Side-chain replacements in a nanobody against BolA

The target was the cell division protein BolA from Oceanospirillales.

Target sequence: MSSADIQALLEKEFPGSEITIEEGYHNEIEVVSEAFEGKSAVKRQQMVYKPLTELITGGTVHAVKISALTPAEKN

Starting nanobody, numbered sequentially along the chain: EVQLVESGGGLVQPGGSLTLSCAASGFTSSIDWMAWYRQAPGKKRELVAGISSGGSTKYMDSVKGRFTISRDNAKNSVYLQMNSLRAEDTAVYYCAALIFRYGPHAELELYWGQGTLVTVSS

Predicted structure:
């Protein structure tokens, strides 16, 4: 439901990324993408939350917690 | 802790006016978006009007031309001027603020006030 909407938006924004979503009060989202290389943690987090803003303001999603990693940083 | 305090609701006749106010406090980050939502009995909560920190506004179609949202960034306050009220505007109106927290894991969350009842009845 909400995780499917989040997944669809993030797949469009970050093609080829690895996306993990754990549903809960905060939807916990991990995005692993080469698009984050060379970017600050703040910039990466902004890149992820921007496409999700309408889901949250539209009432579909109440809250998200975001991790944005490069493939090298994952493990 | 984040608190949103609404005021200004009440009983009004059709065609009348009300001004809703909401003040936000208790946050350590910026507020990107403030808005008014409403929920009538048996219906889903719906966005009425929203305003960004930069002043860009959005309105649901049924309230355009009748309602005006405004914001005072220095006071972290949002206002809804409601004119030409109709019976279908009867609802509990909720103030909301979208708060983004930077950190090792970003948190983006929509915070809600307690709601203020607006009743439009002849």
């Amino acid at each position: 439901m909400s995780s499917a909407d989040i997944q669809a938006l993030l797949e469009k924004e970050f093609p080829g990324s690895e996306i993990t979503i754990e549903e809960g009060y905060h939807n916990e989202i991990e995005v692993v993408s080469e698009a984050f290389e060379g970017k600050s943690a703040v910039k990466r987090q902004q890149m992820v939350y921007k496409p999700l803003t309408e889901l949250i303001t539209g009432g579909t999603v109440h809250a998200v917690k975001i991790s944005a990693l490069t493939p090298a940083e994952k493990n | 802790e984040v608190q949103l305090v609404e005021s200004g609701g009440g009983l009004v006749q059709p065609g009348g006016s009300l001004t809703l106010s909401c003040a936000a406090s208790g946050f350590t980050s910026s507020i990107d978006w403030m808005a008014w939502y409403r929920q009538a009995p048996g219906k889903k909560r719906e966005l009425v009007a929203g305003i960004s920190s930069g002043g860009s506004t959005k309105y649901m179609d049924s309230v355009k031309g009748r309602f005006t949202i405004s914001r005072d960034n220095a006071k972290n306050s949002v206002y809804l001027q409601m004119n030409s009220l109709r019976a279908e505007d009867t609802a509990v109106y909720y103030c909301a603020a979208l708060i983004f927290r930077y950190g090792p894991h970003a948190e983006l969350e929509l915070y809600w006030g307690q709601g203020t009842l607006v009743t439009v009845s002849s």

All structures and effects on binding described here were computed, and none has been checked by experiment.

The first step, aspartate in place of Ala106 in the binder's CDR3 loop, was predicted to be harmful. Alanine had rested against target Gln45 and shared a backbone hydrogen bond with Ile66, on a target strand. The variant could not be placed reliably, possibly because a charge so near the paired backbones would have to shed water without compensation. The starting design remained the baseline.

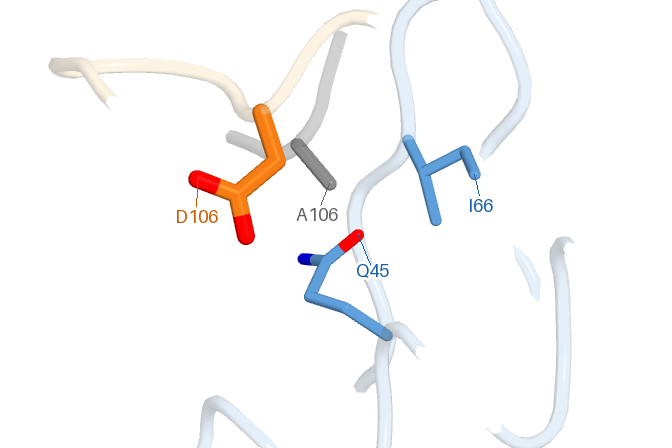
Aspartate (orange) in place of binder Ala106 (gray), with target Gln45 and Ile66 in blue. These views use one predicted model apiece and draw its polar contacts as dashes; some don't hold up in repeat predictions, and the text doesn't count them.

Glutamate in place of Leu98 and lysine in place of Glu109, both in CDR3, were together predicted to be very harmful. Leu98 had only grazed the target's Thr53, Ile56 and Thr57, whereas Glu109 had hydrogen-bonded to its Tyr25 and His26. No convincing complex emerged. Either charging a nonpolar position or reversing the charge of a hydrogen-bonding one could have been responsible.

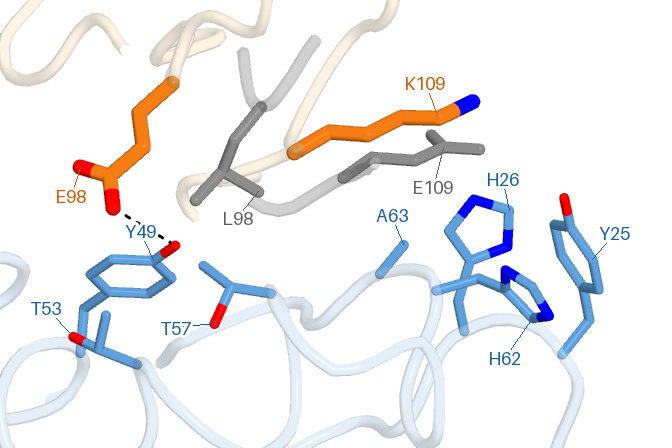
Glutamate in place of Leu98 and lysine in place of Glu109, with target residues including Tyr25, His26, Thr53 and Thr57.

With lysine in place of Leu110 in CDR3, the nanobody was predicted to bind worse. Leucine had lain against Ile56 on a target helix while its backbone paired with target His62. The variant's position was uncertain, but a charged amine would plausibly be a poor neighbor for the hydrocarbon side chain of Ile56.

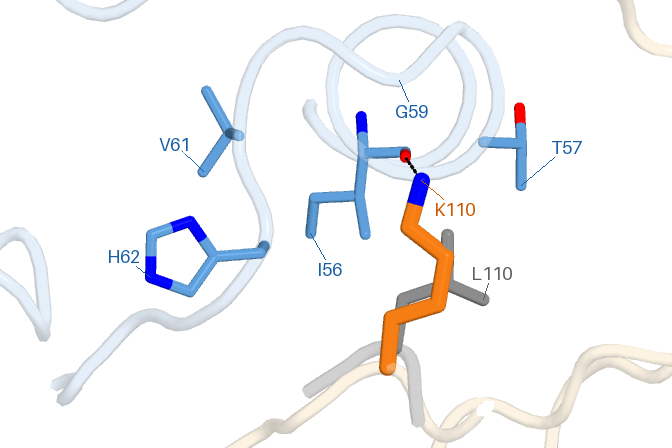
Lysine in place of Leu110, with target Ile56, Thr57, Gly59, Val61 and His62.

Leucine in place of Ala106, combined with isoleucine in place of Leu110, was predicted to be helpful. The larger residue at 106 kept alanine's contacts and added packing against target Ile66, while Ile110 did much as leucine had. Binder Pro104 gained a backbone hydrogen bond to target Gln45. Meanwhile, binder Asp32 and Glu109 lost hydrogen bonds to target Tyr49 and His26, respectively, and binder Glu107 lost its salt bridge to target Lys65. Extra nonpolar burial may have outweighed these losses, although this step alone could not divide the credit. The double variant became the baseline.

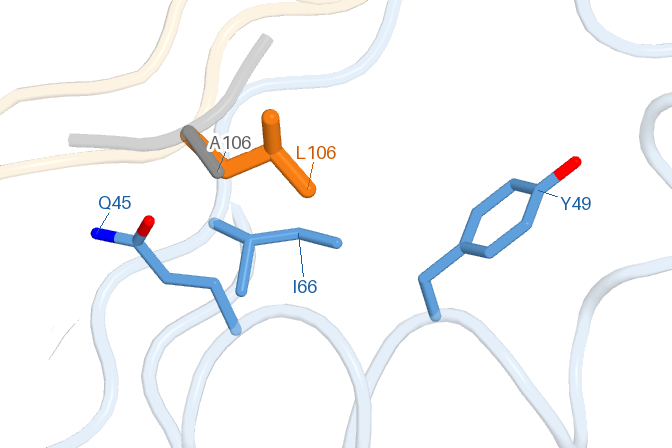
Leucine in place of Ala106, with target Gln45, Tyr49 and Ile66.

Arginine in place of Glu109 was predicted to be harmful. In this baseline the glutamate only brushed target Tyr25, His26, His62 and Ala63, whereas arginine settled against Tyr25. The closer contact did not explain the decline, though a positive charge may have been less welcome beside the target's histidines.

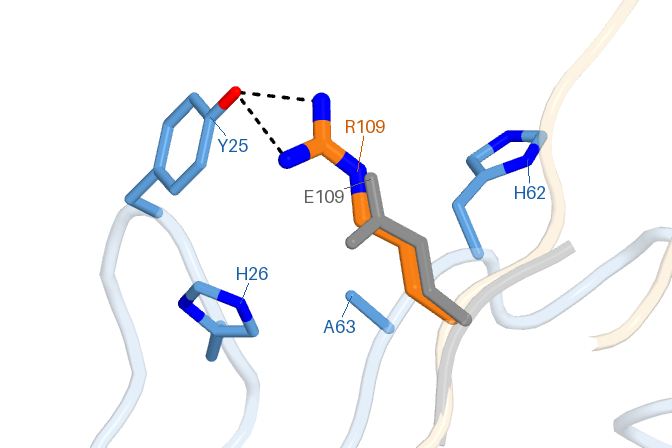
Arginine in place of Glu109, with target Tyr25, His26, His62 and Ala63.

A variant with tyrosine in place of Phe100 and aspartate in place of His105, both in CDR3, was predicted to bind worse. Either ring at 100 met target Tyr49. Asp105 retained histidine's packing against target Lys65 and Ser67, and added contact with Ile66 and a hydrogen bond to Ser67. These apparently favorable contacts left the result unexplained, and neither replacement could be singled out.

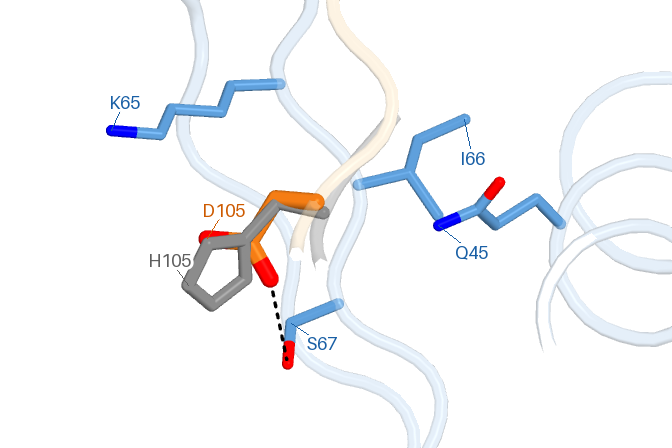
Aspartate in place of His105, with target Gln45, Lys65, Ile66 and Ser67.

Valine in place of Phe100 was predicted to be harmless, with no clear benefit. The smaller side chain still reached target Tyr49. Binder Leu106 also gained contact with that tyrosine, while binder Pro104 lost its hydrogen bond to target Gln45. An aromatic ring thus seemed unnecessary at 100, but the baseline kept phenylalanine.

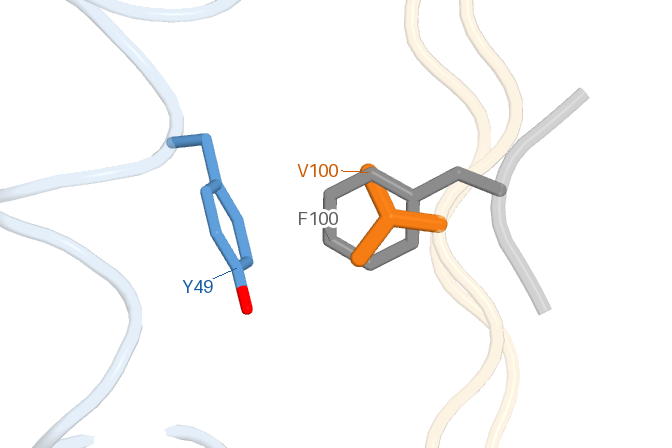
Valine in place of Phe100, with target Tyr49.

Aspartate in place of Gly103 in CDR3 was predicted to be very harmful. The glycine backbone had hydrogen-bonded to target Gln45, and the variant had no dependable bound arrangement. Glycine fits tight spaces and permits backbone angles that other residues resist, so an added side chain may have crowded or reshaped the loop.

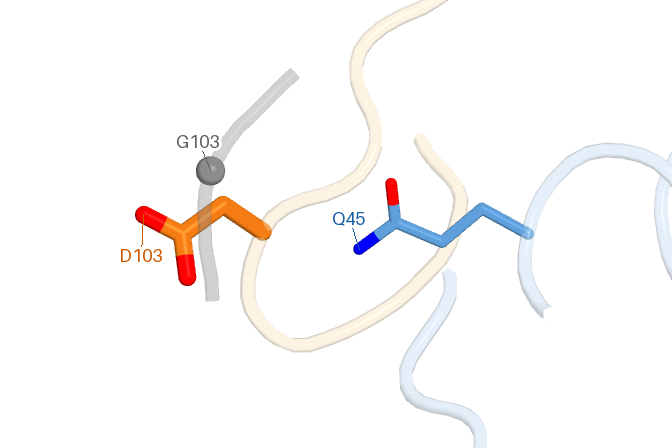
Aspartate in place of Gly103, overlaid on the baseline's pose, with target Gln45.

With phenylalanine in place of Tyr102 in CDR3, the design was predicted to bind worse. Both rings leaned on Val42, on a target helix. Elsewhere, binder Glu109 gained contact with target Tyr25, and binder Pro104 lost its bond to target Gln45. Since only a hydroxyl was removed, that group may have helped seat the loop among the nearby polar residues.

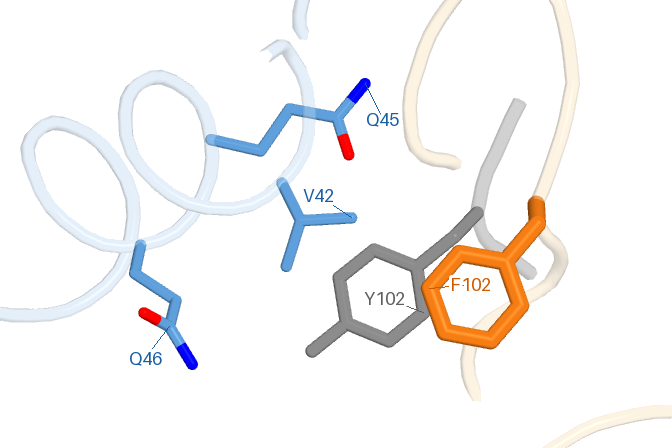
Phenylalanine in place of Tyr102, with target Val42, Gln45 and Gln46.

Aspartate in place of Leu106, together with isoleucine in place of Glu107, gave a design predicted to bind far worse. Leu106 had packed against target Gln45 and Ile66, and Glu107 against target Lys65. No reliable complex was obtained. The pair put charge into a snug site and removed an acid from beside a lysine, and either could have been costly. The first echoed the earlier aspartate at 106.

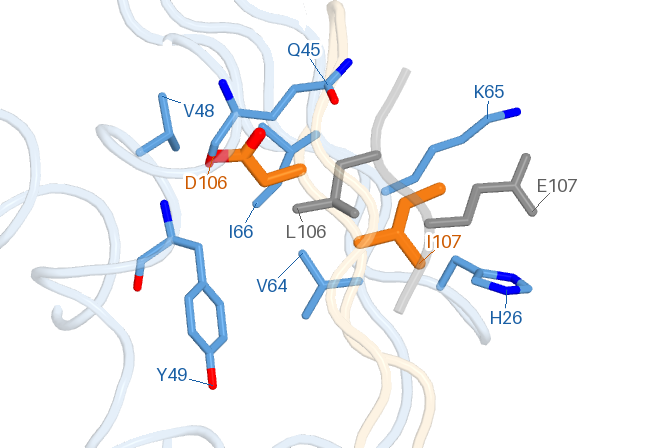
Aspartate in place of Leu106 and isoleucine in place of Glu107, overlaid on the baseline's pose, with target residues including Gln45, Lys65 and Ile66.

Alanine in place of Leu106 and phenylalanine in place of Leu108 were jointly predicted to be very harmful. Leu108, also in CDR3, had nestled among target Tyr49, Ile56 and Val64, sharing a backbone hydrogen bond with Val64. How the variant would sit was unclear. Lost packing at 106, crowding by a rigid ring at 108, or both might have disturbed the backbone pairing.

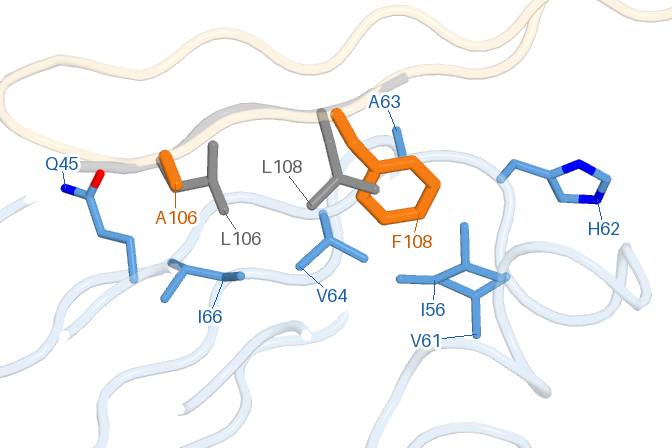
Alanine in place of Leu106 and phenylalanine in place of Leu108, with target residues including Gln45, Ile56, Val64 and Ile66.

The next step, lysine in place of Tyr102 with serine in place of Leu106, was predicted to be very harmful. It removed the ring that had covered target Val42 and the side chain that had met target Gln45 and Ile66, leaving no trustworthy bound model. Both new residues favor water and probably made poor packing substitutes, though their effects could not be separated.

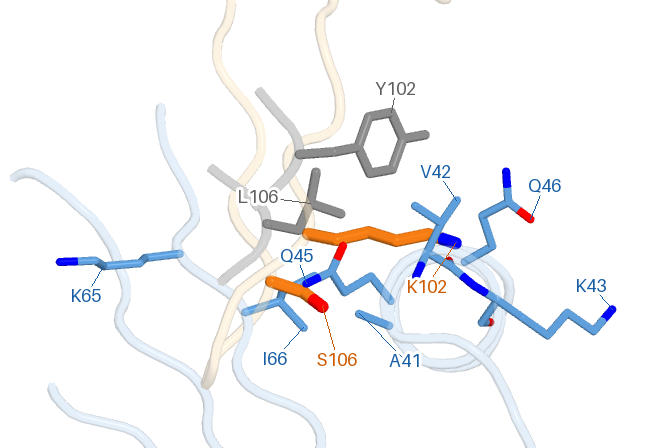
Lysine in place of Tyr102 and serine in place of Leu106, overlaid on the baseline's pose, with target residues including Val42, Gln45 and Ile66.

With asparagine alone in place of Leu106, the nanobody was predicted to bind far worse and could not be positioned with confidence. Asparagine branches at the same carbon as leucine but ends in a polar amide. The site beside target Gln45 and Ile66 therefore appeared to need a nonpolar surface, and a roughly similar outline was insufficient.

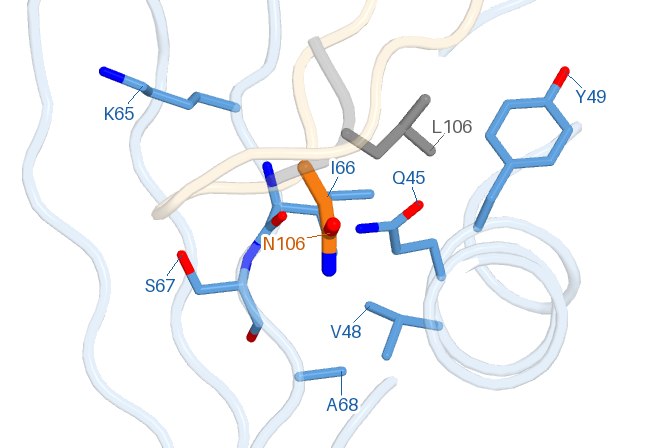
Asparagine in place of Leu106, overlaid on the baseline's pose, with target residues including Gln45, Val48, Tyr49 and Ile66.

Leucine in place of Ile110, a return to the starting residue, was predicted to be helpful. The backbone bond to target His62 persisted, packing against target Ile56 dropped away, and binder Glu109 gained contact with target Tyr25. These shifts did not clearly explain the gain. The variant became the baseline, and because it differed from the start only by Leu106, it also showed that this leucine was favorable by itself in the predictions.

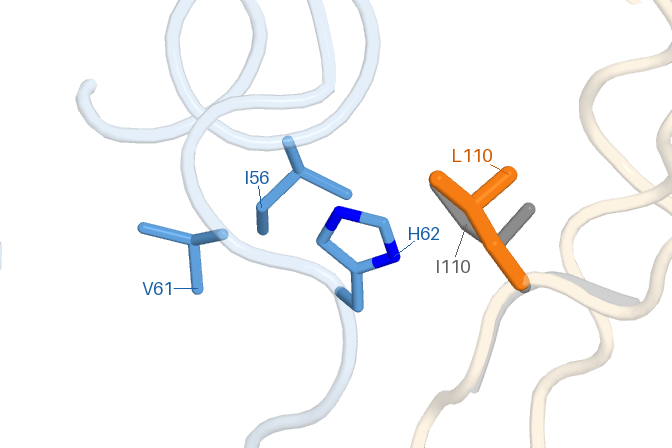
Leucine in place of Ile110, with target Ile56, Val61 and His62.

Tyrosine in place of Leu108 was predicted to be very harmful. Leucine had fitted against target Tyr49, Ile56 and Val64, whereas the variant found no well-defined position. Together with the earlier pair containing phenylalanine, this suggested too little room for an aromatic ring between the target's helix and strand.

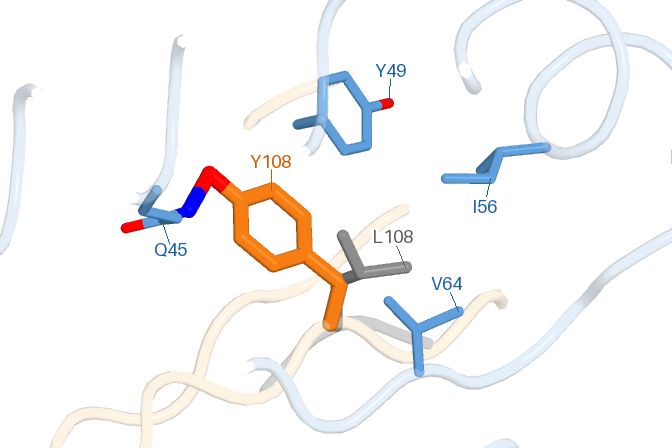
Tyrosine in place of Leu108, with target Gln45, Tyr49, Ile56 and Val64.

With alanine in place of Leu108, the design was predicted to bind better. Alanine kept the contact with target Tyr49 and the backbone bond to Val64, but gave up packing against Ile56 and Val64. Binder Leu106 now reached target Tyr49, which binder Leu98 no longer did, and binder Leu110 regained target Ile56. A small residue at 108 may have let the flanking leucines settle closer. This variant became the baseline.

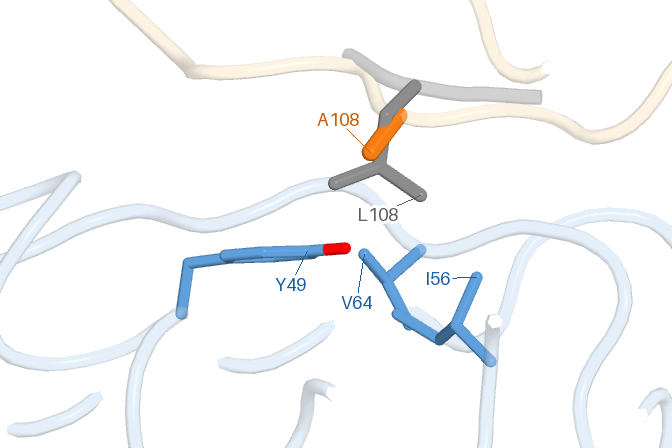
Alanine in place of Leu108, with target Tyr49, Ile56 and Val64.

Histidine in place of Leu106 was predicted to be very harmful. Leucine had by now been touching target Gln45, Tyr49 and Ile66, bridging helix and strand, and the variant yielded no credible complex. A flat, polar imidazole probably matched neither the shape nor the chemistry of that space.

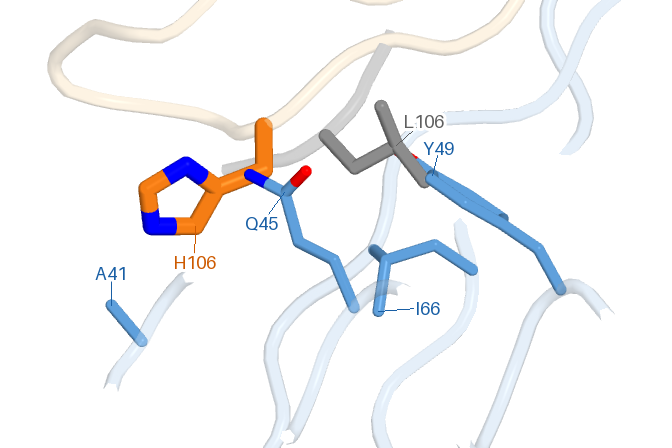
Histidine in place of Leu106, with target Ala41, Gln45, Tyr49 and Ile66.

Methionine in place of Phe100 was predicted to be harmless, leaving binding about the same. Its flexible side chain lay against target Tyr49, as the ring had. Like valine, it suggested that this position accepted varied nonpolar shapes. The baseline again kept phenylalanine.

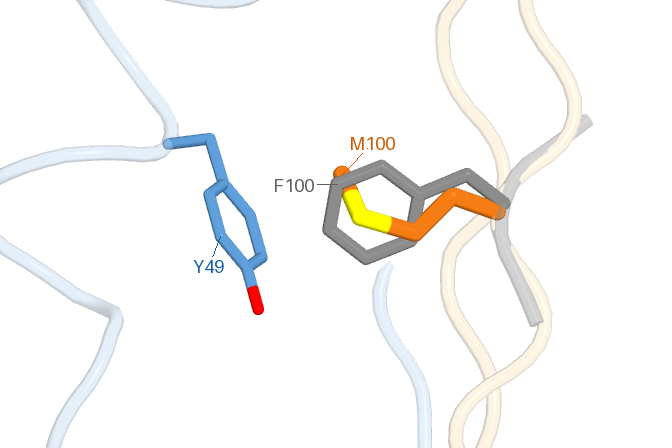
Methionine in place of Phe100, with target Tyr49.

With isoleucine in place of Leu106, the nanobody was predicted to bind far worse. Isoleucine preserved the backbone bond and the packing against target Gln45 and Ile66, but missed Tyr49. Binder Tyr102 also lost contact with target Gln46, and binder Gly103 lost its hydrogen bond to target Gln45. The two side chains are isomers, so shape was the likely cause: branching nearer the backbone may have displaced the preceding stretch of loop.

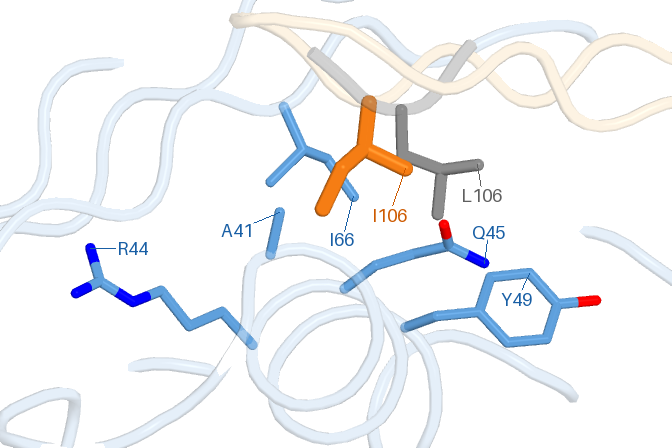
Isoleucine in place of Leu106, with target Ala41, Arg44, Gln45, Tyr49 and Ile66.

The best design overall carried leucine in place of Ala106 and alanine in place of Leu108. It was predicted to bind far better than the start, and its interface was modeled with confidence.

Final sequence: EVQLVESGGGLVQPGGSLTLSCAASGFTSSIDWMAWYRQAPGKKRELVAGISSGGSTKYMDSVKGRFTISRDNAKNSVYLQMNSLRAEDTAVYYCAALIFRYGPHLEAELYWGQGTLVTVSS

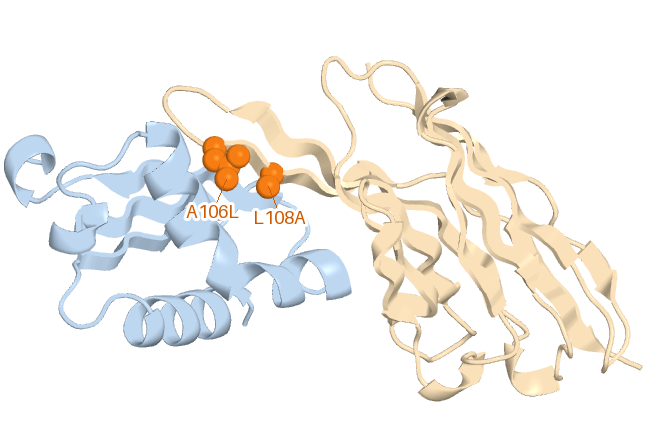
The whole final complex, with the target in pale blue, the binder in pale orange and the side chains that differ from the start as orange spheres.

Against this target, the predictions favored a CDR3 whose backbone at 106, 108 and 110 paired with target Ile66, Val64 and His62, with leucine, alanine and leucine as the respective side chains. Position 106 was especially selective, with polar residues and even isoleucine disfavored. Position 108 did best when small and poorly when aromatic, and 110 preferred leucine to isoleucine or lysine.

Around that core, the predictions favored keeping Tyr102, which met target Val42 and hydrogen-bonded to Gln46 in the final model, and Gly103 beside target Gln45. They also favored glutamate over a positive residue at 109, facing target Tyr25 and His26. Position 100 was more forgiving, accepting phenylalanine, valine or methionine against target Tyr49. Binder Trp33 and Tyr37 rested on target Thr57, and binder Trp112 on target His62, but these were never varied. The changes to avoid, by these predictions, were new charges at closely packed positions, bulk at 108 and loss of the leucine at 106.